Designing a minibinder for a KpLE2 predicted oxidoreductase

The target was a predicted oxidoreductase from the KpLE2 phage-like element of Enterobacteriaceae, possibly just one domain of it. Its site consisted of a β-strand available for backbone pairing, flanked by helices bearing aromatic and other nonpolar side chains.

Target sequence: MINYGVVGVGYFGAELARFMNMHDNAKITCVYDPENGENIARELQCINMSSLDALVSSKLVDCVIVATPNYLHKEPVIKAAKNKKHVFCEKPIALSYEDVWIWSKRVKKLV

Starting binder, 64 residues: QKLKDDRFLLLVFDRNGEVWKYIFDKDGNLLFSDKRKYPRADLKYAIKEFAEILIKEAEEEYEQ

Predicted complex (target, then binder):
């Protein structure tokens, strides 16, 4: 059983959370989204976290899914890695795959 | 669920169906990277396969 926290549950993030929650070995334990978190947490019967820090530090979370709008991905990914969580992240539209290489070096400095 | 030796997984995907997988050791050193591409029209399928990738990696790392 892998416990997931989802950062960003707009249309795409909520759809991803629903798909993940359908797997036998996956459970969505919490979400964080200032605008949509309460509604999605009620739908999935999981915790609506009040902050990003609360989600990424929670012992209820093994892996953080980052599905925020394209320009907000770096902070959630870095904070999740600092808390030694696995990360699923949507690549921001403005970033290339070479930027992910640079990003992986930042993860090394944090862990 | 933890990977072997406190390794951690980073999956990066885009809406064009490209997926990058990175496995890091506990000290943050990159151990393994790989890239796959799914048809753009099948993004919902790729999302489902992402969930399965993490489960498979966790099971393989524990069993080995």
């Amino acid at each position: 059983m892998i416990n997931y926290g989802v950062v960003g549950v707009g249309y795409f993030g909520a759809e991803l959370a629903r798909f993940m929650n359908m797997h036998d070995n996956a459970k969505i334990t919490c979400v964080y989204d200032p605008e949509n978190g309460e509604n999605i947490a009620r739908e999935l019967q999981c915790i609506n976290m009040s902050s990003l820090d609360a989600l990424v530090s929670s012992k209820l979370v093994d892996c953080v899914i980052v599905a925020t709008p394209n320009y907000l991905h770096k902070e959630p990914v870095i904070k999740a890695a600092k808390n030694k969580k696995h990360v699923f992240c949507e690549k921001p539209i403005a970033l290339s795959y070479e930027d992910v290489w640079i990003w992986s070096k930042r993860v090394k400095k944090l862990v | 669920q933890k990977l072997k030796d406190d390794r951690f997984l980073l999956l990066v995907f885009d809406r064009n169906g490209e997926v990058w997988k990175y496995i890091f050791d506990k000290d943050g050193n990159l151990l393994f990277s790989d890239k796959r591409k799914y048809p753009r029209a099948d993004l919902k399928y790729a999302i489902k396969e992402f969930a399965e990738i993490l489960i498979k990696e966790a099971e393989e790392e524990y069993e080995q």

All the structures and binding outcomes here came from computation, and none was measured in the laboratory.

In the starting model, the binder's first strand paired with target V87, C89 and K91. Its second strand faced target Y97, V100 and S104, while its helix lay against target F12, L16, F19 and F88. Each candidate was built from the best design so far, the baseline, and compared with it.

We begin with L9A, in the binder's first strand, where the leucine touched target H86 and made backbone hydrogen bonds with H86 and V87. Predicted affinity was essentially unchanged, so the baseline stayed. Alanine kept all of those interactions, suggesting that most of the leucine side chain had contributed little.

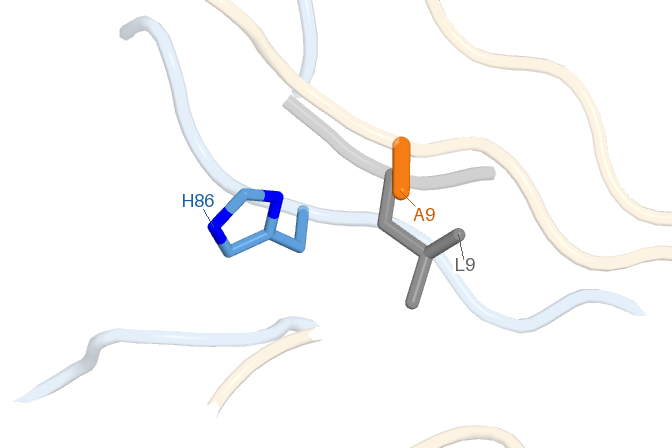
L9A is shown beside target H86, with the old side chain gray, the new one orange and the target's residues blue. Each close-up shows one of several predicted models, with close polar atoms joined by dashes; the text follows the consensus of the predictions, so the two can differ.

The next candidate was L9Y+R15K. Binder L9 lay against target H86, and R15, in a loop, formed a salt bridge with target E90. Predicted affinity was higher, and both replacements entered the baseline. Tyrosine preserved the leucine's contacts, whereas lysine found no lasting partner. Elsewhere, binder Y45 met target F19 and binder A51 met target F88. This comparison alone could not assign credit to either replacement.

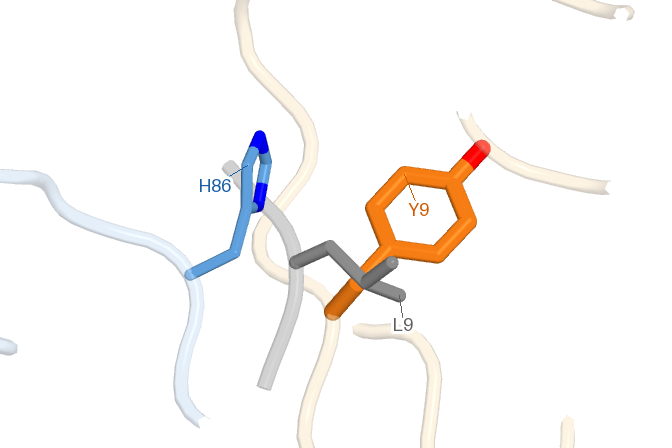
L9Y is shown beside target H86.

L54M changed a leucine in the binder's helix that rested on target I2 and H86. This gave lower predicted affinity, and the binder could not be placed reliably. Methionine is also nonpolar, so the difficulty may have been its longer, more flexible shape.

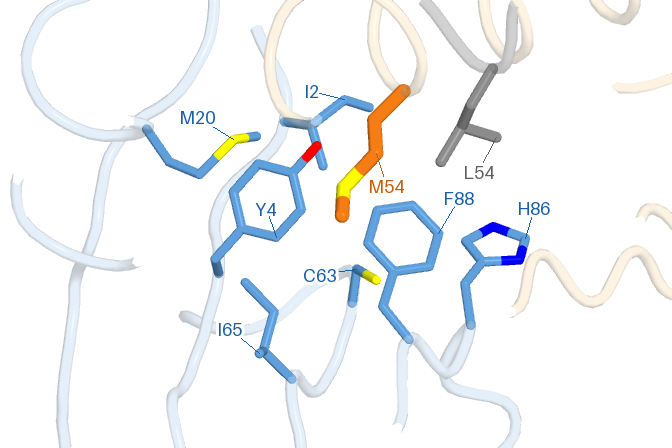
L54M is laid onto the earlier design's pose, near target I2, H86 and F88.

Back in the first strand, F8L replaced a ring that touched target K85, H86, V87 and V107. Predicted affinity came out lower. Leucine still reached K85 and H86 but lost V87 and V107, probably because it was too small to span the target's strand and neighboring helix.

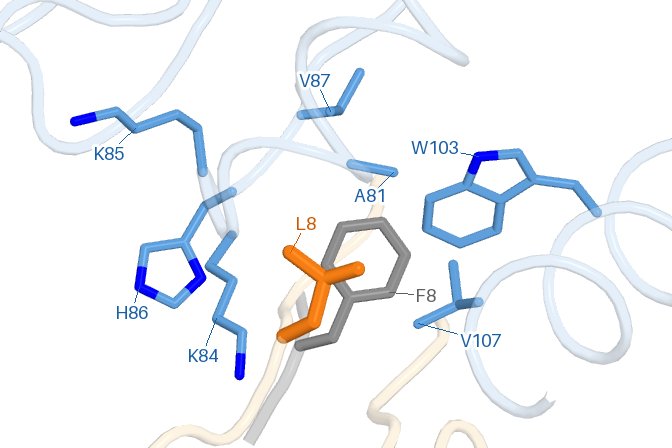
F8L appears among target K85, H86, V87 and V107.

L10V+I47V shortened two binder side chains: L10 in the first strand, which contacted target V87, and I47 in the helix, which contacted target L16 and F88. The pair had lower predicted affinity. Binder V10 touched target W103 instead, and V47 kept L16 but exchanged F88 for target M20. Looser packing against the target's strand was a plausible cause, though the two effects were not separated.

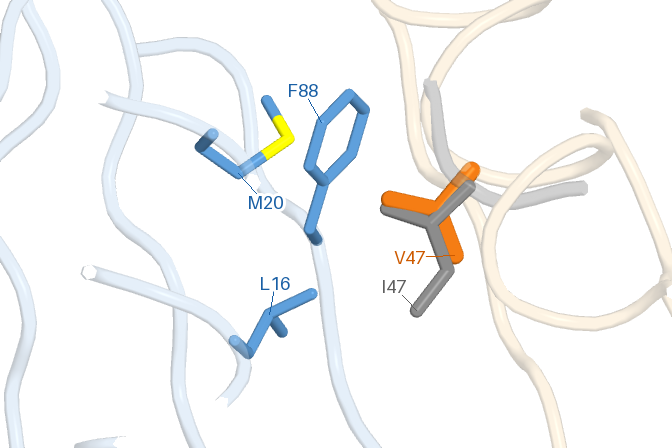
I47V is shown with target L16, M20 and F88.

In L11Q+L43Q, two leucines became glutamines. Binder L11 paired through its backbone with target V87 and C89 and leaned on F88, while L43, in the helix, touched target F12. Predicted affinity fell, and no dependable binding arrangement emerged. Polar amides probably suited one or both of these aromatic surfaces poorly.

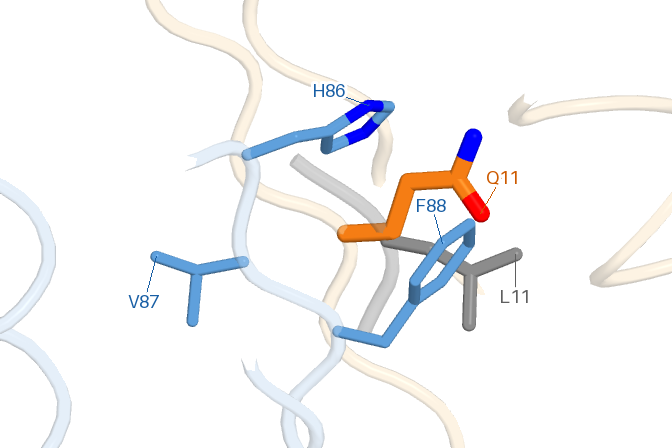
L11Q is shown with target H86, V87 and F88.

F8M+L10Y altered the first strand, where F8 reached from target K85, H86 and V87 across to V107, and L10 touched V87. Here predicted affinity was far lower, and the binder's placement was uncertain. Removing one ring, crowding in another, or both could have disturbed the strand pairing.

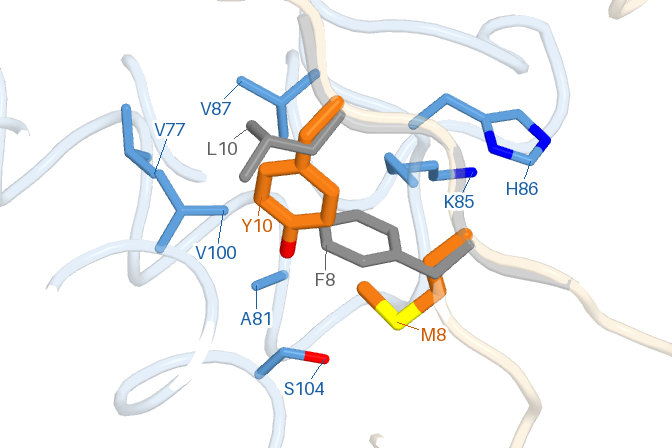
F8M+L10Y appears near target K85, H86, V87, V100 and S104.

Y9L restored the original leucine while retaining binder K15. The tyrosine had touched target H86, with backbone bonds to H86 and V87. The reversal lowered predicted affinity. Those local contacts survived, but the binder shifted, and its F50 and A51 left target F88. This supported a benefit from tyrosine itself, perhaps through the way the whole binder sat.

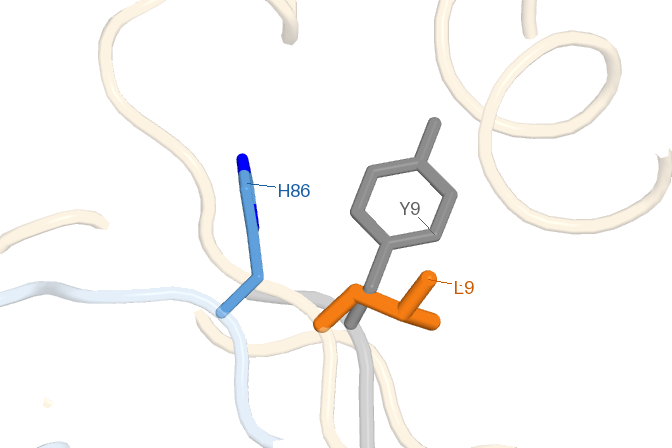
Y9L is shown beside target H86.

R40H changed a binder helix residue that then had no persistent target contact. Predicted affinity was lower. Histidine had no partner either, but the binder moved, separating its Y45, I47 and K48 from target F19, F88 and H23, respectively. The effect seemed indirect, and local contacts did not explain it.

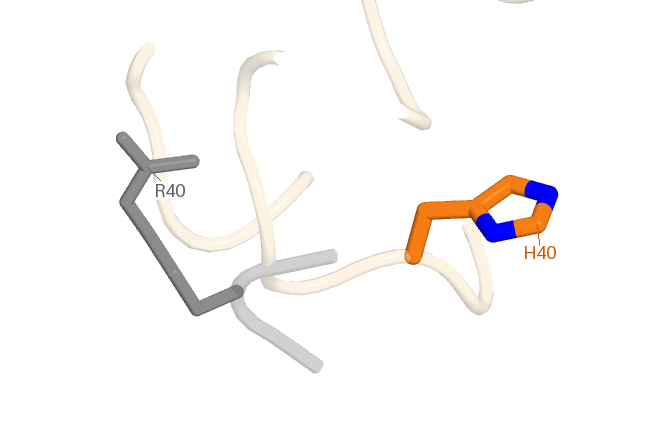
R40H is shown with the old binder laid onto the new pose and no target residue near enough to draw.

Farther along the helix, I55V trimmed an isoleucine that touched target I2 and N25. Predicted affinity rose, and this candidate became the baseline. Valine kept both neighbors, while binder Y22 lost contact with target V100. The smaller side chain may have fitted more comfortably, but the contacts offered no clear explanation.

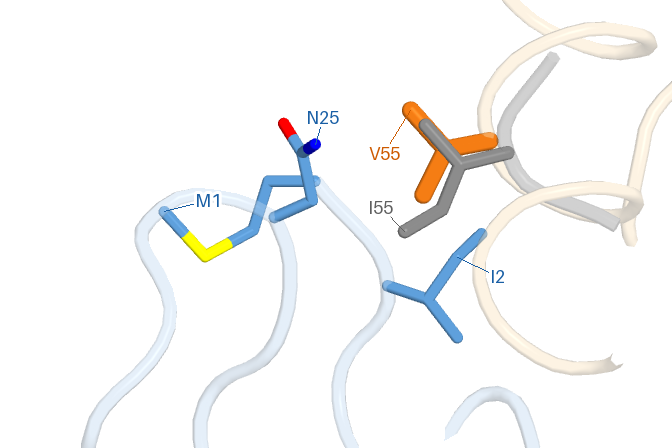
I55V is shown with target M1, I2 and N25.

L54M was then tried beside the new valine, with binder L54 still resting on target I2 and H86. Predicted affinity was far lower, and the model gave no trustworthy placement. Together, the two backgrounds suggested that this spot preferred leucine's compact, branched shape.

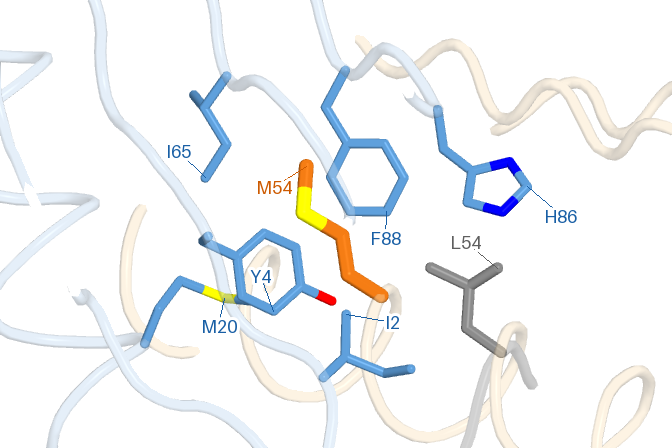
L54M is overlaid on the earlier design's pose, among target I2, Y4, H86 and F88.

F8H exchanged one ring for another. Binder F8 now contacted target H86, V87, V107, K108 and V111. The result was lower predicted affinity. Histidine touched only target K84 and V107, so a smaller, more polar ring appeared to cover this patch less well.

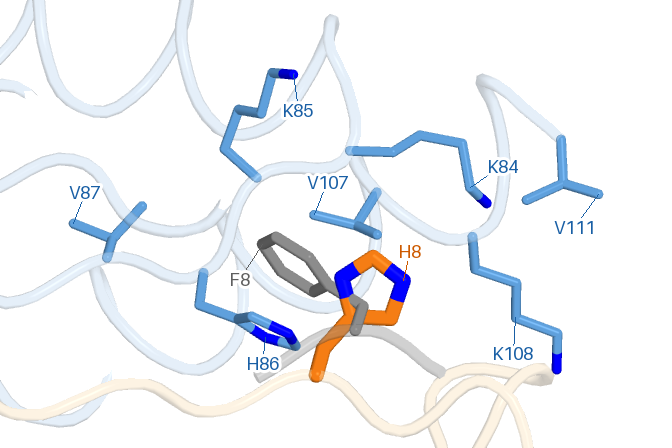
F8H appears among target K84, H86, V87, V107, K108 and V111.

A51L enlarged an alanine in the binder's helix that sat against target F88. Predicted affinity dropped sharply, with no reliable bound arrangement. Alanine lets a helix approach closely, and there was probably too little room for leucine.

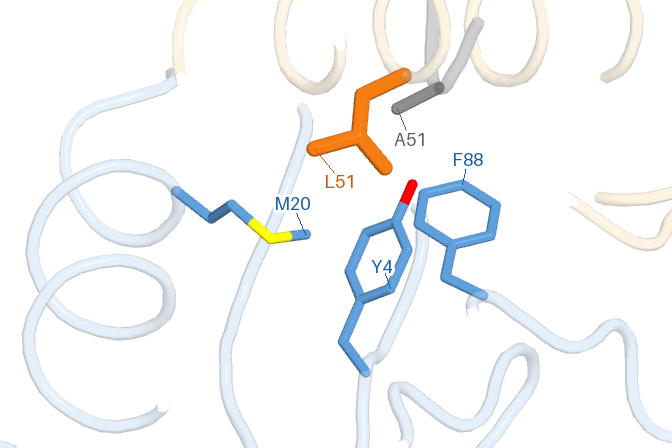
A51L is shown with target Y4, M20 and F88.

At the end of the first strand, D14L replaced an aspartate that touched target K91. This candidate had much lower predicted affinity and could not be positioned with confidence. Leucine removed a negative charge beside the lysine, along with the capacity for the hydrogen bond to target Y97 seen in the starting model. Either loss might have mattered.

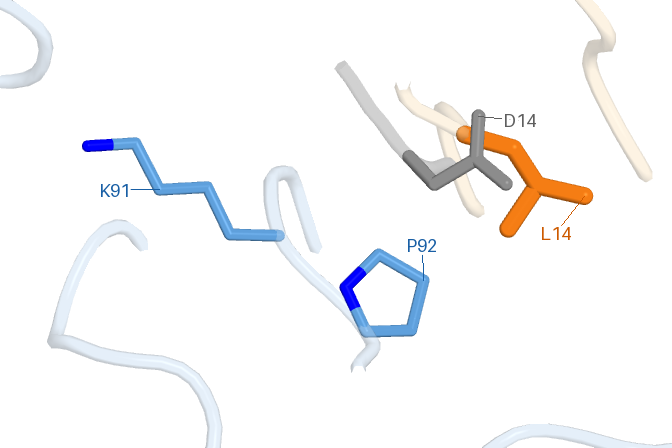
D14L is shown beside target K91 and P92.

A51M put a flexible side chain where the binder's alanine met target F88. Predicted affinity was far lower. Methionine lost F88 and reached target M20, H23 and A26 instead, while binder D14 left target K91. Like the leucine result, this suggested a space suited to a very small residue.

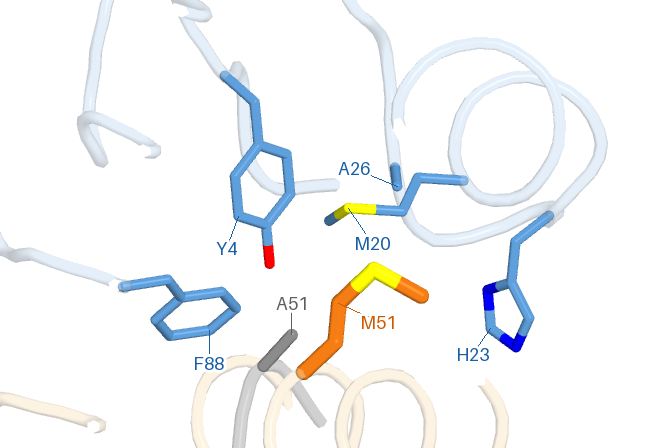
A51M appears among target M20, H23, A26 and F88.

In the binder's second strand, Y22A removed a ring lying against target W101 and S104. Predicted affinity went down. Alanine made no lasting contact, and binder W20 lost target K91. The tyrosine had probably supplied useful packing against the target's helix.

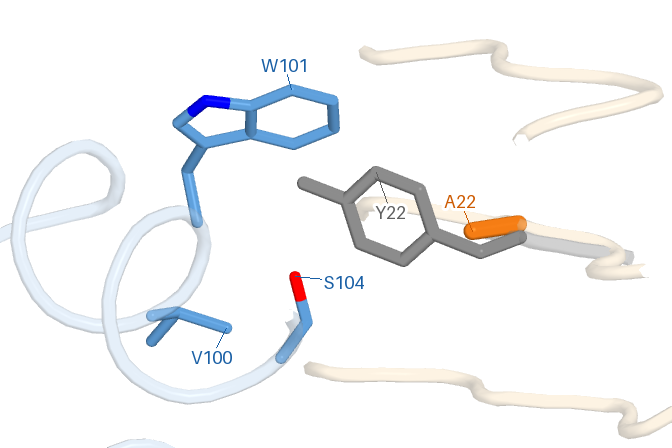
Y22A is shown with target V100, W101 and S104.

L3R introduced a charge in the binder's opening loop, where leucine touched target H86. Predicted affinity was higher, and the replacement joined the baseline. Arginine had no stable partner, but binder F8 gained target K85 and binder V55 gained target M1. Arginine tolerates water well and may have let the surrounding structure settle, making the benefit indirect.

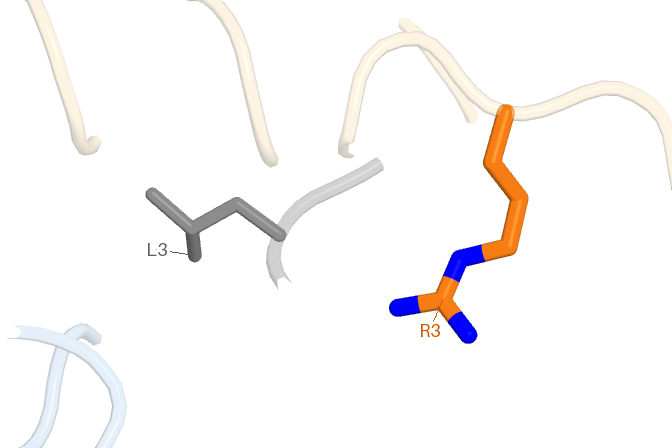
L3R is shown with the old binder laid onto the new pose and no target residue within drawing distance.

F8S put a small polar residue in place of the binder ring that contacted target K85, H86, V87, V107, K108 and V111. Predicted affinity fell steeply. Serine retained only K108, to which it formed a hydrogen bond, and binder D14 and E18 lost target Y97. The new bond apparently could not replace broad nonpolar packing.

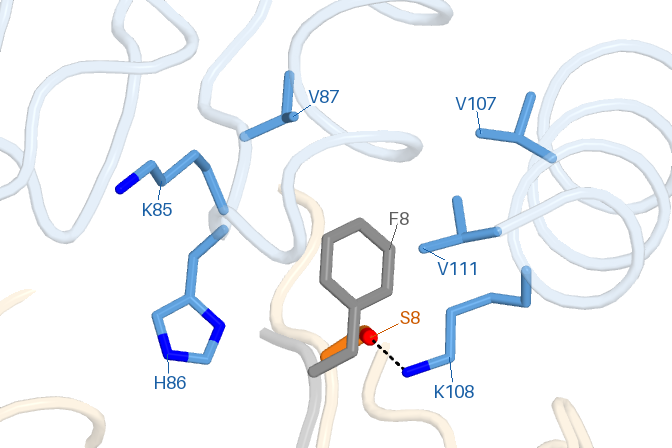
F8S appears among target K85, H86, V87, V107, K108 and V111.

The best design overall therefore carried L3R+L9Y+R15K+I55V. Its interface was modelled with confidence, and its predicted affinity was far higher than that of the starting binder.

Final sequence: QKRKDDRFYLLVFDKNGEVWKYIFDKDGNLLFSDKRKYPRADLKYAIKEFAEILVKEAEEEYEQ

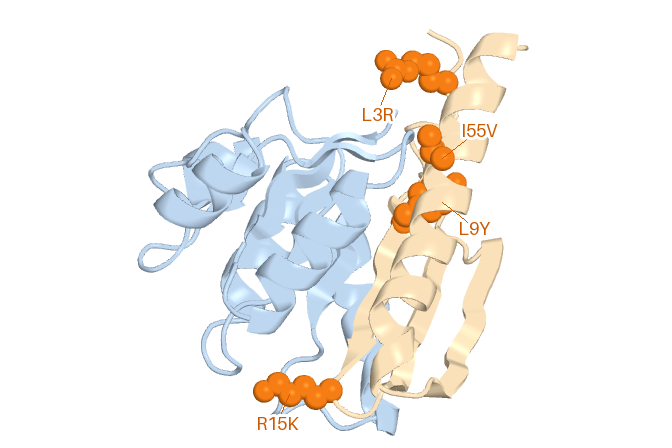
The whole final complex is shown with the target pale blue, the binder pale orange and the side chains that differ from the start as orange spheres.

What, then, did this target want? The predictions favored a binder strand, running through positions 9 to 13, paired with target V87, C89 and K91 and supported by packing on both sides. They favored phenylalanine at binder position 8 to bridge the target's strand and helix, tyrosine over leucine at 9, aspartate at 14 near target K91 and Y97, and tyrosine at 22 against target W101.

Along the binder's helix, the predictions favored a close fit: alanine at 51 against target F88, leucine at 54 and valine at 55. Leucines at 10, 11 and 43 and isoleucine at 47 also looked worth keeping, although they were tested only in paired replacements. Arginine was preferred at 3 and 40 for less clear reasons, and the salt bridge from position 15 was not required. The changes to avoid, by these predictions, were shrinking the rings at 8 and 22, adding bulk at 51, using methionine at 54 or leucine at 14, and putting polar side chains against the target's nonpolar patches.